# Editing a minibinder against a bacterial HEPN protein

## The target and its site

The target was a bacterial HEPN AbiU2-like domain-containing protein, or possibly one domain of it.

Target sequence: MDELSKRRKWRRWLSLIEAETLRLREEHRLYTDLREHLTGKPEWLSWIDTLYLVGVSLALRRLVDANPRHRTVSLVKLLTEMEAHAECLSRRSVLQQAEAAQRADIHRLFDRIAGEGATMIPPSVIRRWREEFELLAAPFRAWVDHCIAHHDLAADCPPPDKTQVEQIVQWLCSCMEILNLLLRASR

The site was almost entirely helical. It combined a hydrophobic stretch, including Leu34, Trp44, Trp47, Ile48, Leu51, Val54 and Leu58, with a charged patch of Glu20, Arg23, Glu27, Arg61 and Arg62. The binder, an 89-residue miniprotein, met it with its first helix and several strands.

Starting binder: MIIIKFLDDDINDDLKPVLEFAVRLLVRRLKDYTGDDSDDEIEVEVYFKDKKLNIRAVYGDYLLSMYSAQDEDNPDVYKAFFKLSKISS

Folding the sequences together gives this model.
């Protein structure tokens, strides 16, 4: 478990997580455009919104999955490992991979998130990112888990709304920018 | 490949492309959820039964059955219900 091996694994995990994030962003953009111009009976529009929300919630359920017995990669698992091994994310270690054009951005990132001149990202900062994501994802996970667990019409959990979708997609995009700088020295 | 069959003539033609978008998104995510990475053709049926929108598909070892229903107490609210069953194990 040397530092380089952990960072290579994390970059592979980041590729999968970013692919899902980009799909969610594009799906949100396309759905919003389609839905904005759609007219019809309220029940039809509600059914379409529901189908979209289930799909989004399943993706977020996968990204928030912390279960170590599941072989799937998730954002929560990535952030949990990064918190445990924050020494692999020292300012020096990240800069060693960076092109000259990215060094200023990396310095600004470290100063913003860890404090001016900090040599590493405090594990508590990474833990805060994970906790923020879990909080944002909780309504989606709770709703879709209720839908799966109840095979009948008795589900009582309220669906997430469109503002919550926009919020978590934006949060994910911002998180990907940070992780790309830290793990790939790129934007 | 996902093929969407609208079995009910009542579905407005203007709504079909948006329904197809949402169904393709849902089925893709359900395949991920169940771990199905096959390229097999999936036929998805969309229809009304008892004034409820139903979606039915079989892929791999799974049967998806989904419907949505209007809340009896609040007609502006729709609840989604789905069942994902493993076919014979």
């Amino acid at each position: 478990m040397d530092e380089l091996s952990k960072r290579r694994k994390w970059r592979r995990w980041l590729s999968l997580i970013e692919a899902e994030t980009l799909r969610l962003r594009e799906e949100h953009r396309l759905y919003t455009d389609l839905r904005e111009h759609l007219t019809g009976k309220p029940e039809w529009l509600s059914w379409i919104d529901t189908l979209y929300l289930v799909g989004v919630s399943l993706a977020l359920r996968r990204l928030v999955d912390a279960n170590p017995r599941h072989r799937t990669v998730s954002l929560v698992k990535l952030l949990t490992e990064m918190e445990a091994h924050a020494e692999c994310l020292s300012r020096r270690s990240v800069l060693q991979q960076a092109e000259a054009a990215q060094r200023a951005d990396i310095h600004r990132l470290f100063d913003r998130i860890a404090g001016e001149g900090a040599t590493m990202i405090p594990p508590s900062v990474i833990r805060r990112w994970r906790e923020e994501f879990e909080l944002l994802a909780a309504p989606f996970r709770a709703w879709v888990d209720h839908c799966i667990a109840h095979h009948d019409l008795a589900a009582d959990c309220p669906p997430p709304d469109k503002t919550q979708v926009e919020q978590i997609v934006q949060w994910l995009c911002s998180c990907m920018e940070i992780l790309n700088l830290l793990l790939r020295a790129s934007r | 490949m996902i093929i969407i069959k609208f079995l009910d003539d009542d579905i407005n033609d203007d709504l079909k492309p948006v329904l197809e978008f949402a169904v393709r998104l849902l089925v893709r995510r359900l395949k991920d959820y169940t771990g199905d990475d096959s390229d097999d053709e999936i036929e998805v049926e969309v229809y009304f039964k008892d004034k409820k929108l139903n979606i039915r598909a079989v892929y791999g070892d799974y049967l998806l059955s989904m419907y949505s229903a209007q809340d009896e107490d609040n007609p502006d609210v729709y609840k989604a219900f789905f069942k994902l069953s493993k076919i014979s194990s």

All structures and changes in binding described here were computed, and none was measured. At each step a script made an edit to the best design so far, called the incumbent, and the edit was carried forward only if it improved the prediction.

## Step 1: Leu15Ala

Where Leu15Ala was made, the binder's predicted affinity slipped. Leu15, in the binder's first helix, had packed against the target's Leu38 and Trp44. Alanine still reached both, but presumably covered less of their surface. Elsewhere, the binder's Ser68 lost its hydrogen bond to the target's Trp47. The starting design remained the incumbent.

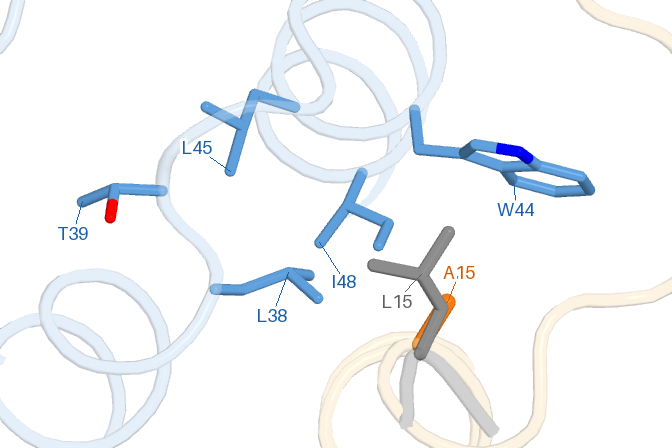
Leu15Ala beside target Leu38, Trp44 and Ile48, with the old side chain in gray, the new one in orange and target residues in blue. In every panel, a dashed line is a polar contact in that particular model; the text counts only contacts that most of the models share.

## Step 2: Lys52Ala

On evaluation, Lys52Ala was predicted to bind more weakly than the incumbent. Lys52, on the binder's third strand, had no steady contact with the target, and alanine only grazed the target's Trp47. The binder's Phe21 picked up the target's Tyr52, while its Phe81 let go of the target's Ala154. These small shifts did not explain the decline.

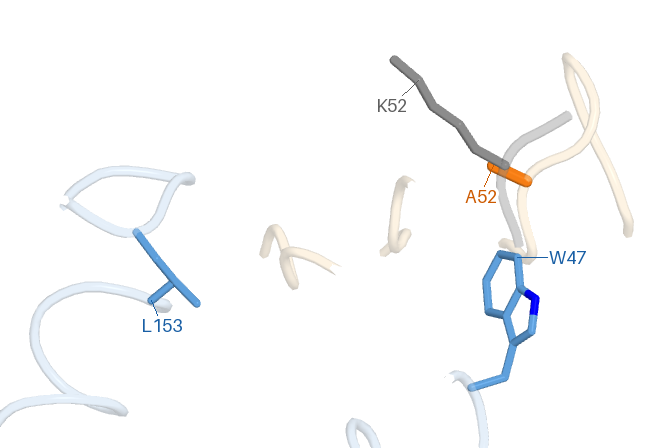
Lys52Ala with target Trp47 and Leu153.

## Step 3: Val23Ala

Against the target, the Val23Ala form performed far worse than the incumbent in the prediction. Val23, in the binder's first helix, had only brushed the target's Leu51, yet with alanine the complex could not be modelled reliably. So light a contact hardly accounted for this. The valine may have helped seat the helix within the binder's own fold.

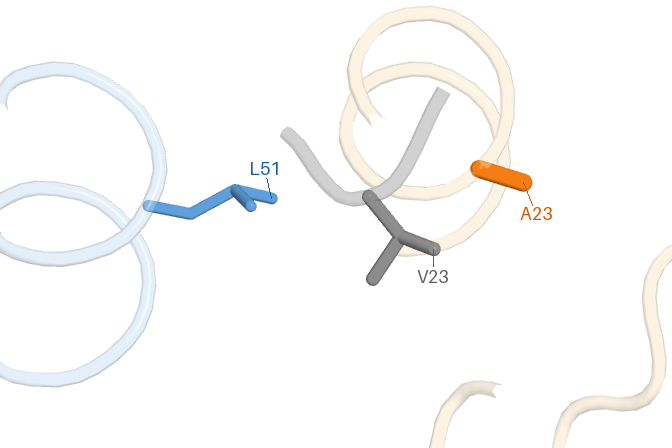
Val23Ala near target Leu51.

## Step 4: Tyr33Met

With Tyr33Met, computed affinity fell steeply. The binder's Tyr33, late in the first helix, had lain against the target's Leu58 and Arg61. A flat aromatic ring can cover both a leucine and the long stem of an arginine, which flexible methionine probably did less well. No dependable binding arrangement emerged.

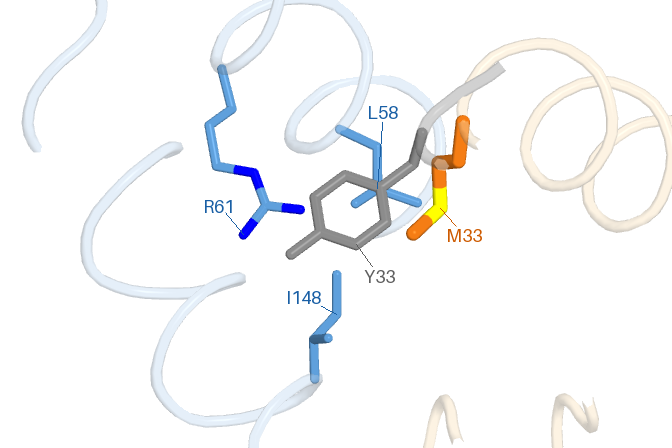
Tyr33Met with target Leu58, Arg61 and Ile148.

## Step 5: Leu53Tyr

Leu53Tyr was evaluated and was expected to bind much more weakly than the incumbent. Leu53, on the binder's third strand, had rested on the target's Trp47. With tyrosine, the binder's placement became uncertain. The longer, rigid side chain and its polar tip may not have fitted the space beside the tryptophan.

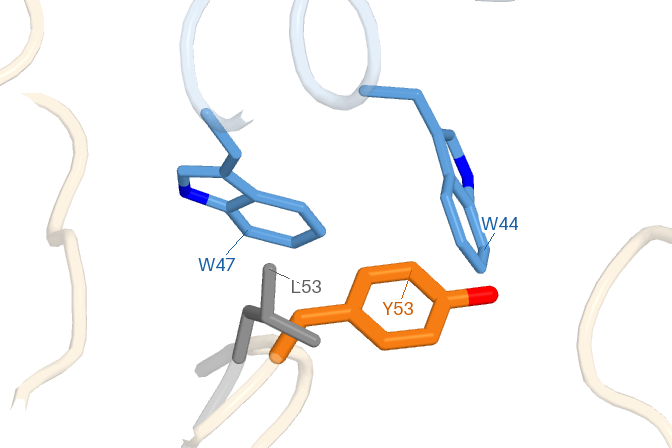
Leu53Tyr beside target Trp44 and Trp47, with the variant laid onto the earlier design's pose.

## Step 6: Lys79Tyr

The Lys79Tyr form was predicted to fare far worse against the target than the incumbent. On the binder's fifth strand, Lys79 had just skimmed the target's Ala155 and Asp156, whereas tyrosine skimmed Ser46. The binder's Tyr78 gained a backbone hydrogen bond to that serine and its Asp32 packed against the target's Arg62, but its Phe81 left the target's Ala154. Removing a positive charge near Asp156 may have mattered, though the contacts offered no clear cause for so large a drop.

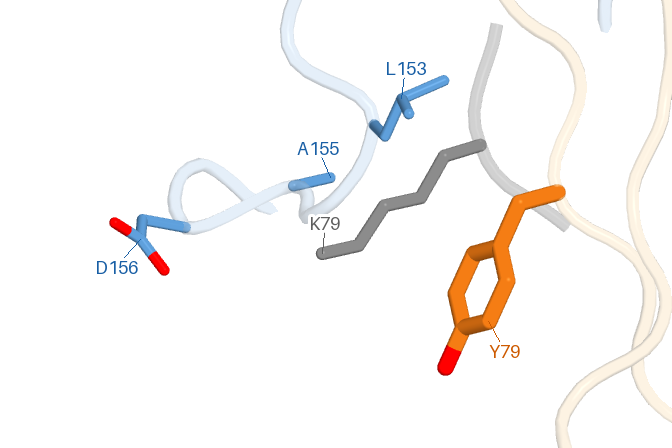
Lys79Tyr near target Leu153, Ala155 and Asp156.

## Step 7: Met66Leu

Where Met66Leu was introduced, modelled affinity dropped sharply. Met66, on the binder's fourth strand, had packed against the target's Leu51, and the leucine variant could not be placed with confidence. Both side chains are hydrophobic and similar in size, so shape was the likely issue: unbranched methionine can bend into spaces that a forked leucine cannot.

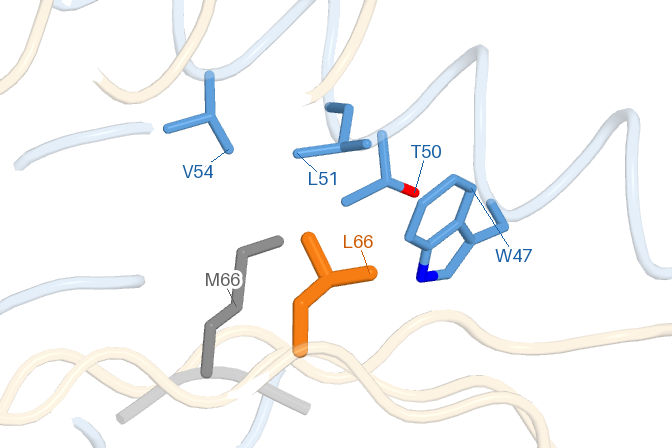
Met66Leu among target Trp47, Thr50, Leu51 and Val54.

## Step 8: Ser68Glu

Once evaluated, Ser68Glu was predicted to bind far more weakly than the incumbent. Ser68, also on the binder's fourth strand, had both touched and hydrogen-bonded to the target's Trp47. Glutamate yielded no trustworthy complex. It was probably too large for this close approach, and its charge may have been unwelcome near the target's Glu43.

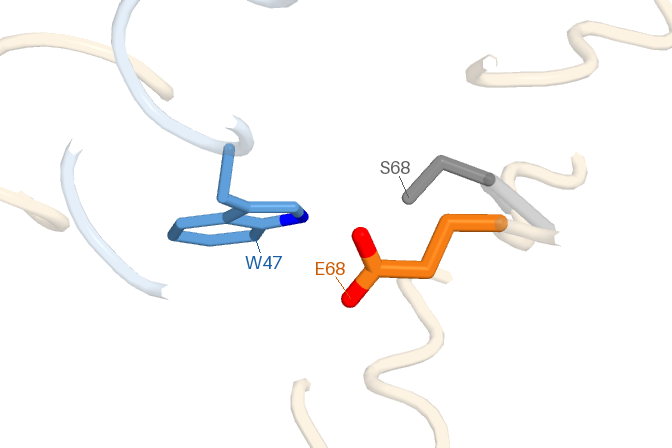
Ser68Glu beside target Trp47.

## Step 9: Asn12Met

Against the target, the computed performance of Asn12Met fell well below the incumbent's. Asn12, in the loop before the binder's first helix, had made only glancing contact with the target's Trp44, and methionine left the binding mode unresolved. The contacts did not explain this. Asparagine often stabilizes turns and the starts of helices, so its role may have been structural.

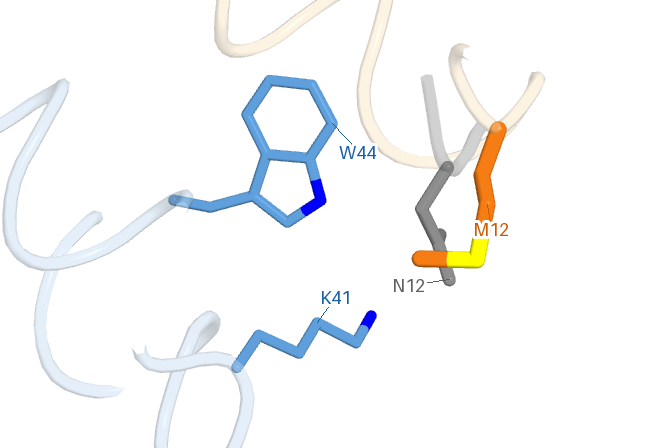
Asn12Met near target Lys41 and Trp44.

## Step 10: Leu26Phe

With Leu26Phe in place, predicted affinity plunged. Leu26, in the binder's first helix, had packed on the target's Val54, and the phenylalanine variant had no convincing fit to the site. The neighboring Gly55 of the target lacks a side chain and allows helices to approach closely, which may have left little room for a ring.

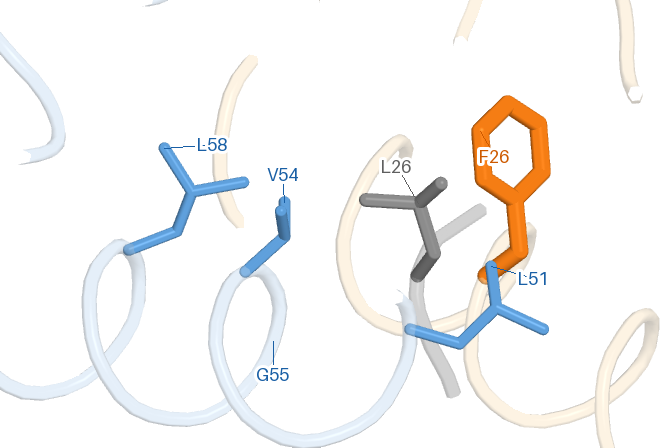
Leu26Phe facing target Leu51, Val54, Gly55 and Leu58.

## Step 11: Arg28Glu

Evaluation of Arg28Glu pointed to weaker predicted binding than the incumbent's. Arg28, in the binder's first helix, had formed a salt bridge with the target's Glu27, and glutamate paired with the target's Arg23 instead. The binder gained backbone hydrogen bonds through Tyr78 and Leu84, but its Val18 and Phe48 lost their packing on the target's Leu38 and Trp44, respectively. The new bridge apparently did not repay the losses, perhaps because it put a negative charge near Glu27.

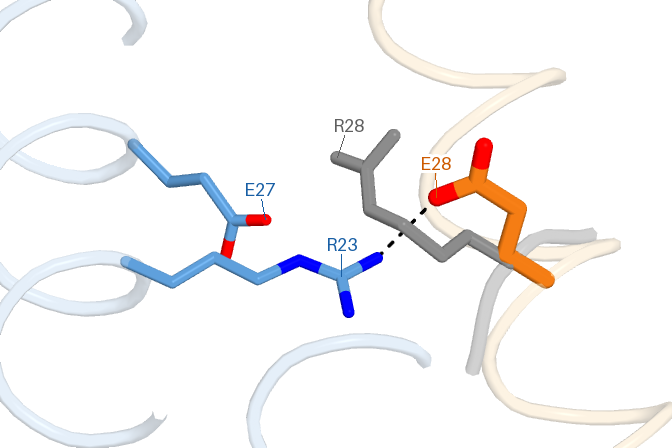
Arg28Glu with target Arg23 and Glu27.

## Step 12: Arg29Tyr

The Arg29Tyr form did far worse than the incumbent when modelled against the target. The binder's Arg29, in the first helix, had formed salt bridges with the target's Glu20 and Glu27, despite the like charge of Arg23 nearby. It had also hydrogen-bonded to the target's Gly55 backbone and packed along Gly55, Leu58 and Ala59. Tyrosine gave no reliable complex, plausibly because it lacked both the charge and the flexible reach.

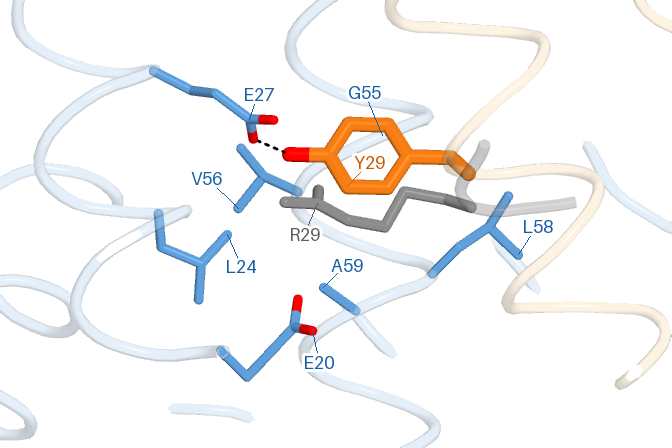
Arg29Tyr among target Glu20, Glu27, Gly55, Leu58 and Ala59.

## Step 13: Ala80Val

Where Ala80Val was made, predicted affinity climbed. Ala80, on the binder's fifth strand, had touched only the target's Thr50, while valine reached Ser46 and Trp47 as well. Valine suits strands, and its two extra methyl groups probably filled spare room. The binder's Ser68 gained a hydrogen bond to the target's Glu43, and its Tyr78 a backbone hydrogen bond to Ser46. The first helix gave up some packing on the target's Leu38 and Ile48, but the variant became the incumbent.

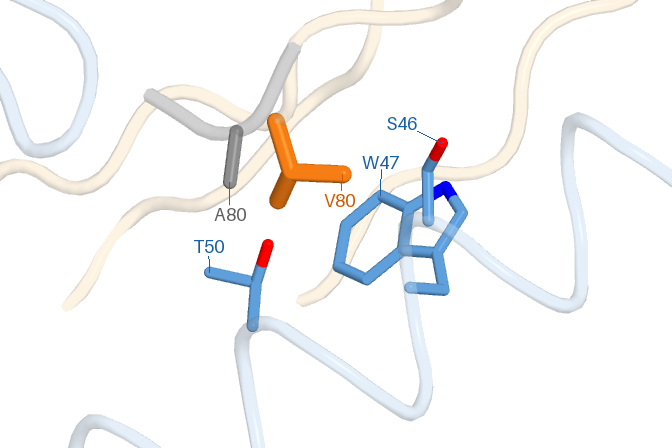
Ala80Val with target Ser46, Trp47 and Thr50, the old binder laid onto the new pose.

## Step 14: Ile55Glu

Evaluated on the Val80 background, Ile55Glu was expected to bind much more weakly than the incumbent. Ile55, on the binder's third strand, had packed against the target's Trp47. With glutamate, no arrangement of the pair was credible. Burying a charge among hydrophobic side chains costs it its surrounding water, a likely source of the penalty.

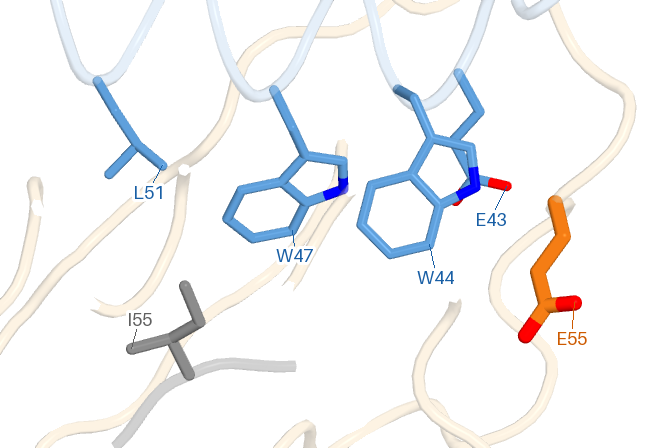
Ile55Glu near target Trp44, Trp47 and Leu51, with the variant laid onto the earlier design's pose.

## Step 15: Leu53Tyr

Against the target, Leu53Tyr, now combined with Val80, was predicted to perform far worse than the incumbent. Here the binder's Leu53 had touched both Trp44 and Trp47 of the target, and tyrosine again left the docking in doubt. The same result on two backgrounds suggested a space suited to a compact aliphatic side chain.

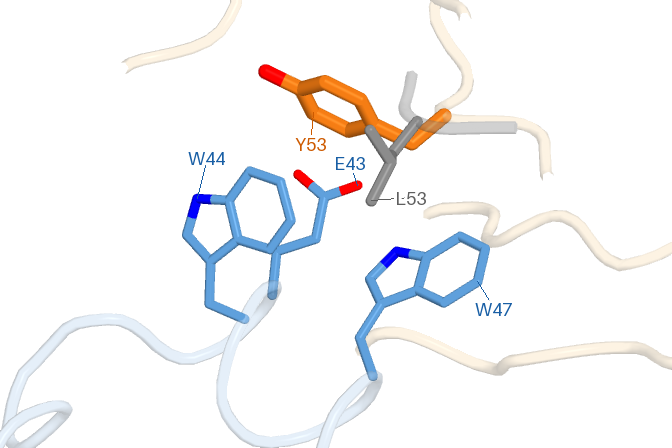
Leu53Tyr with target Glu43, Trp44 and Trp47.

## Step 16: Ser68His

With Ser68His, computed affinity fell heavily. In the incumbent, the binder's Ser68 hydrogen-bonded to the target's Glu43 and Trp47, and histidine touched both but bonded to neither. The first helix gained some packing, while the binder's Tyr78 and Val80 lost contact with the target's Pro42 and Ser46, respectively. Together with the glutamate variant, this suggested that larger side chains could not take over serine's close hydrogen bonding.

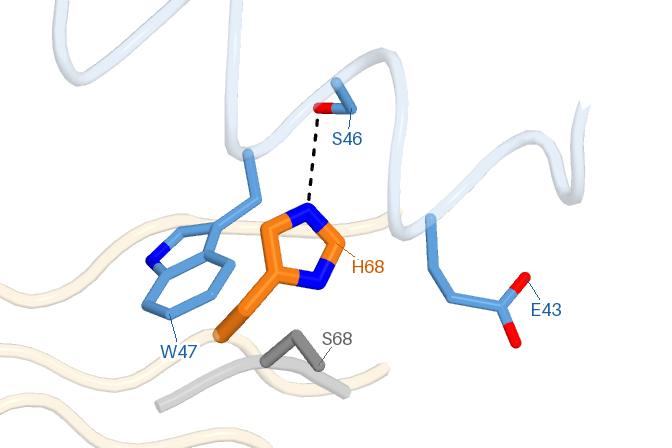
Ser68His beside target Glu43, Ser46 and Trp47.

## Step 17: Leu26Phe

Evaluated with Val80 present, Leu26Phe was predicted to bind far more weakly than the incumbent. The binder's Leu26 had packed on both Leu51 and Val54 of the target, and phenylalanine once more produced no well-defined complex. Crowding remained the simplest inference.

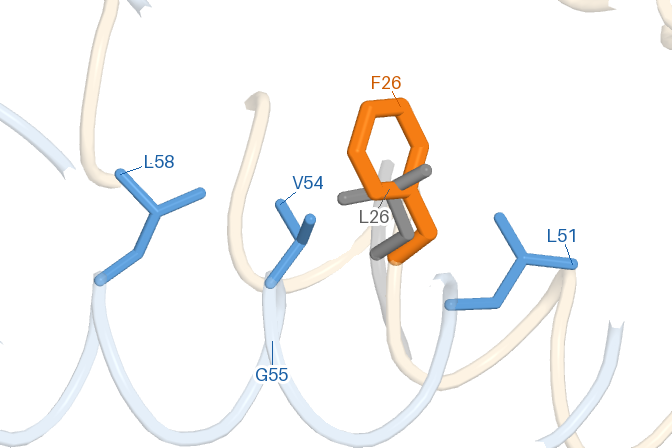
Leu26Phe among target Leu51, Val54, Gly55 and Leu58.

## Step 18: Val18Ala

Against the target, the Val18Ala form was predicted to perform better than the incumbent. Val18, in the binder's first helix, had packed against the target's Leu34 and Ile48, and alanine kept both contacts. Farther along, the binder's Phe21 regained the target's Tyr31, and its Leu25 regained Gly55. Alanine favors helices more than valine does, and its smaller size may have let this helix settle closer. The edit was kept.

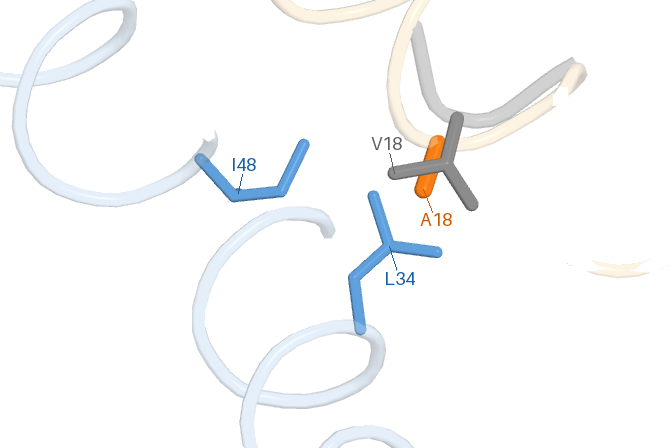
Val18Ala facing target Leu34 and Ile48.

## The best design

The best design carried Val18Ala/Ala80Val. Its predicted binding was far better than that of the start, and its interface was modelled with confidence.

Final binder: MIIIKFLDDDINDDLKPALEFAVRLLVRRLKDYTGDDSDDEIEVEVYFKDKKLNIRAVYGDYLLSMYSAQDEDNPDVYKVFFKLSKISS

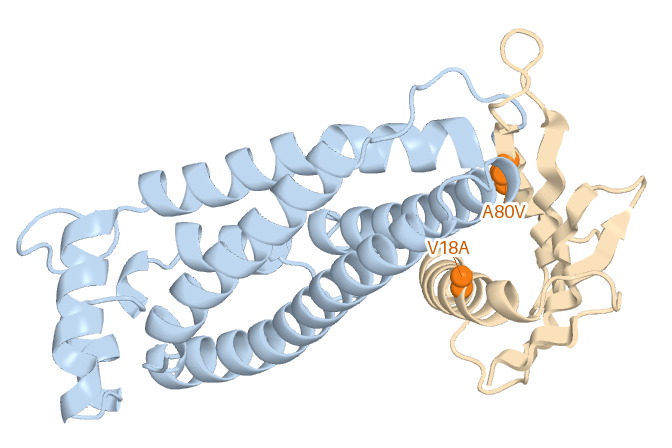
The whole final complex, with the target in pale blue, the binder in pale orange and the side chains that differ from the start as orange spheres.

## What this target wants from a binder

The predictions favored closely sized hydrophobic side chains along the binder's first helix: leucine at 15 against the target's Trp44, alanine at 18 against Leu34 and Ile48, and leucine at 26 against Leu51 and Val54. The binder's Phe21 and Leu25 added packing, though neither was varied. At the charged patch, the preference was for binder arginines at 28 and 29, facing the target's Glu27 and Glu20, and tyrosine at 33 over its Leu58 and Arg61.

On the strands, the favored binder surrounded the target's Trp47 with Leu53, Ile55, Met66 and Val80. A small serine at 68 supplied hydrogen bonds to that tryptophan and to the target's Glu43.

The predictions argued against aromatic rings at binder positions 26, 29 and 53, glutamate at 28 and 55, larger residues at 68, trimming Leu15 to alanine, and swapping Met66 for leucine. They also favored keeping the binder's Asn12, Val23, Lys52 and Lys79, a reminder that a residue with little target contact is not necessarily free to change.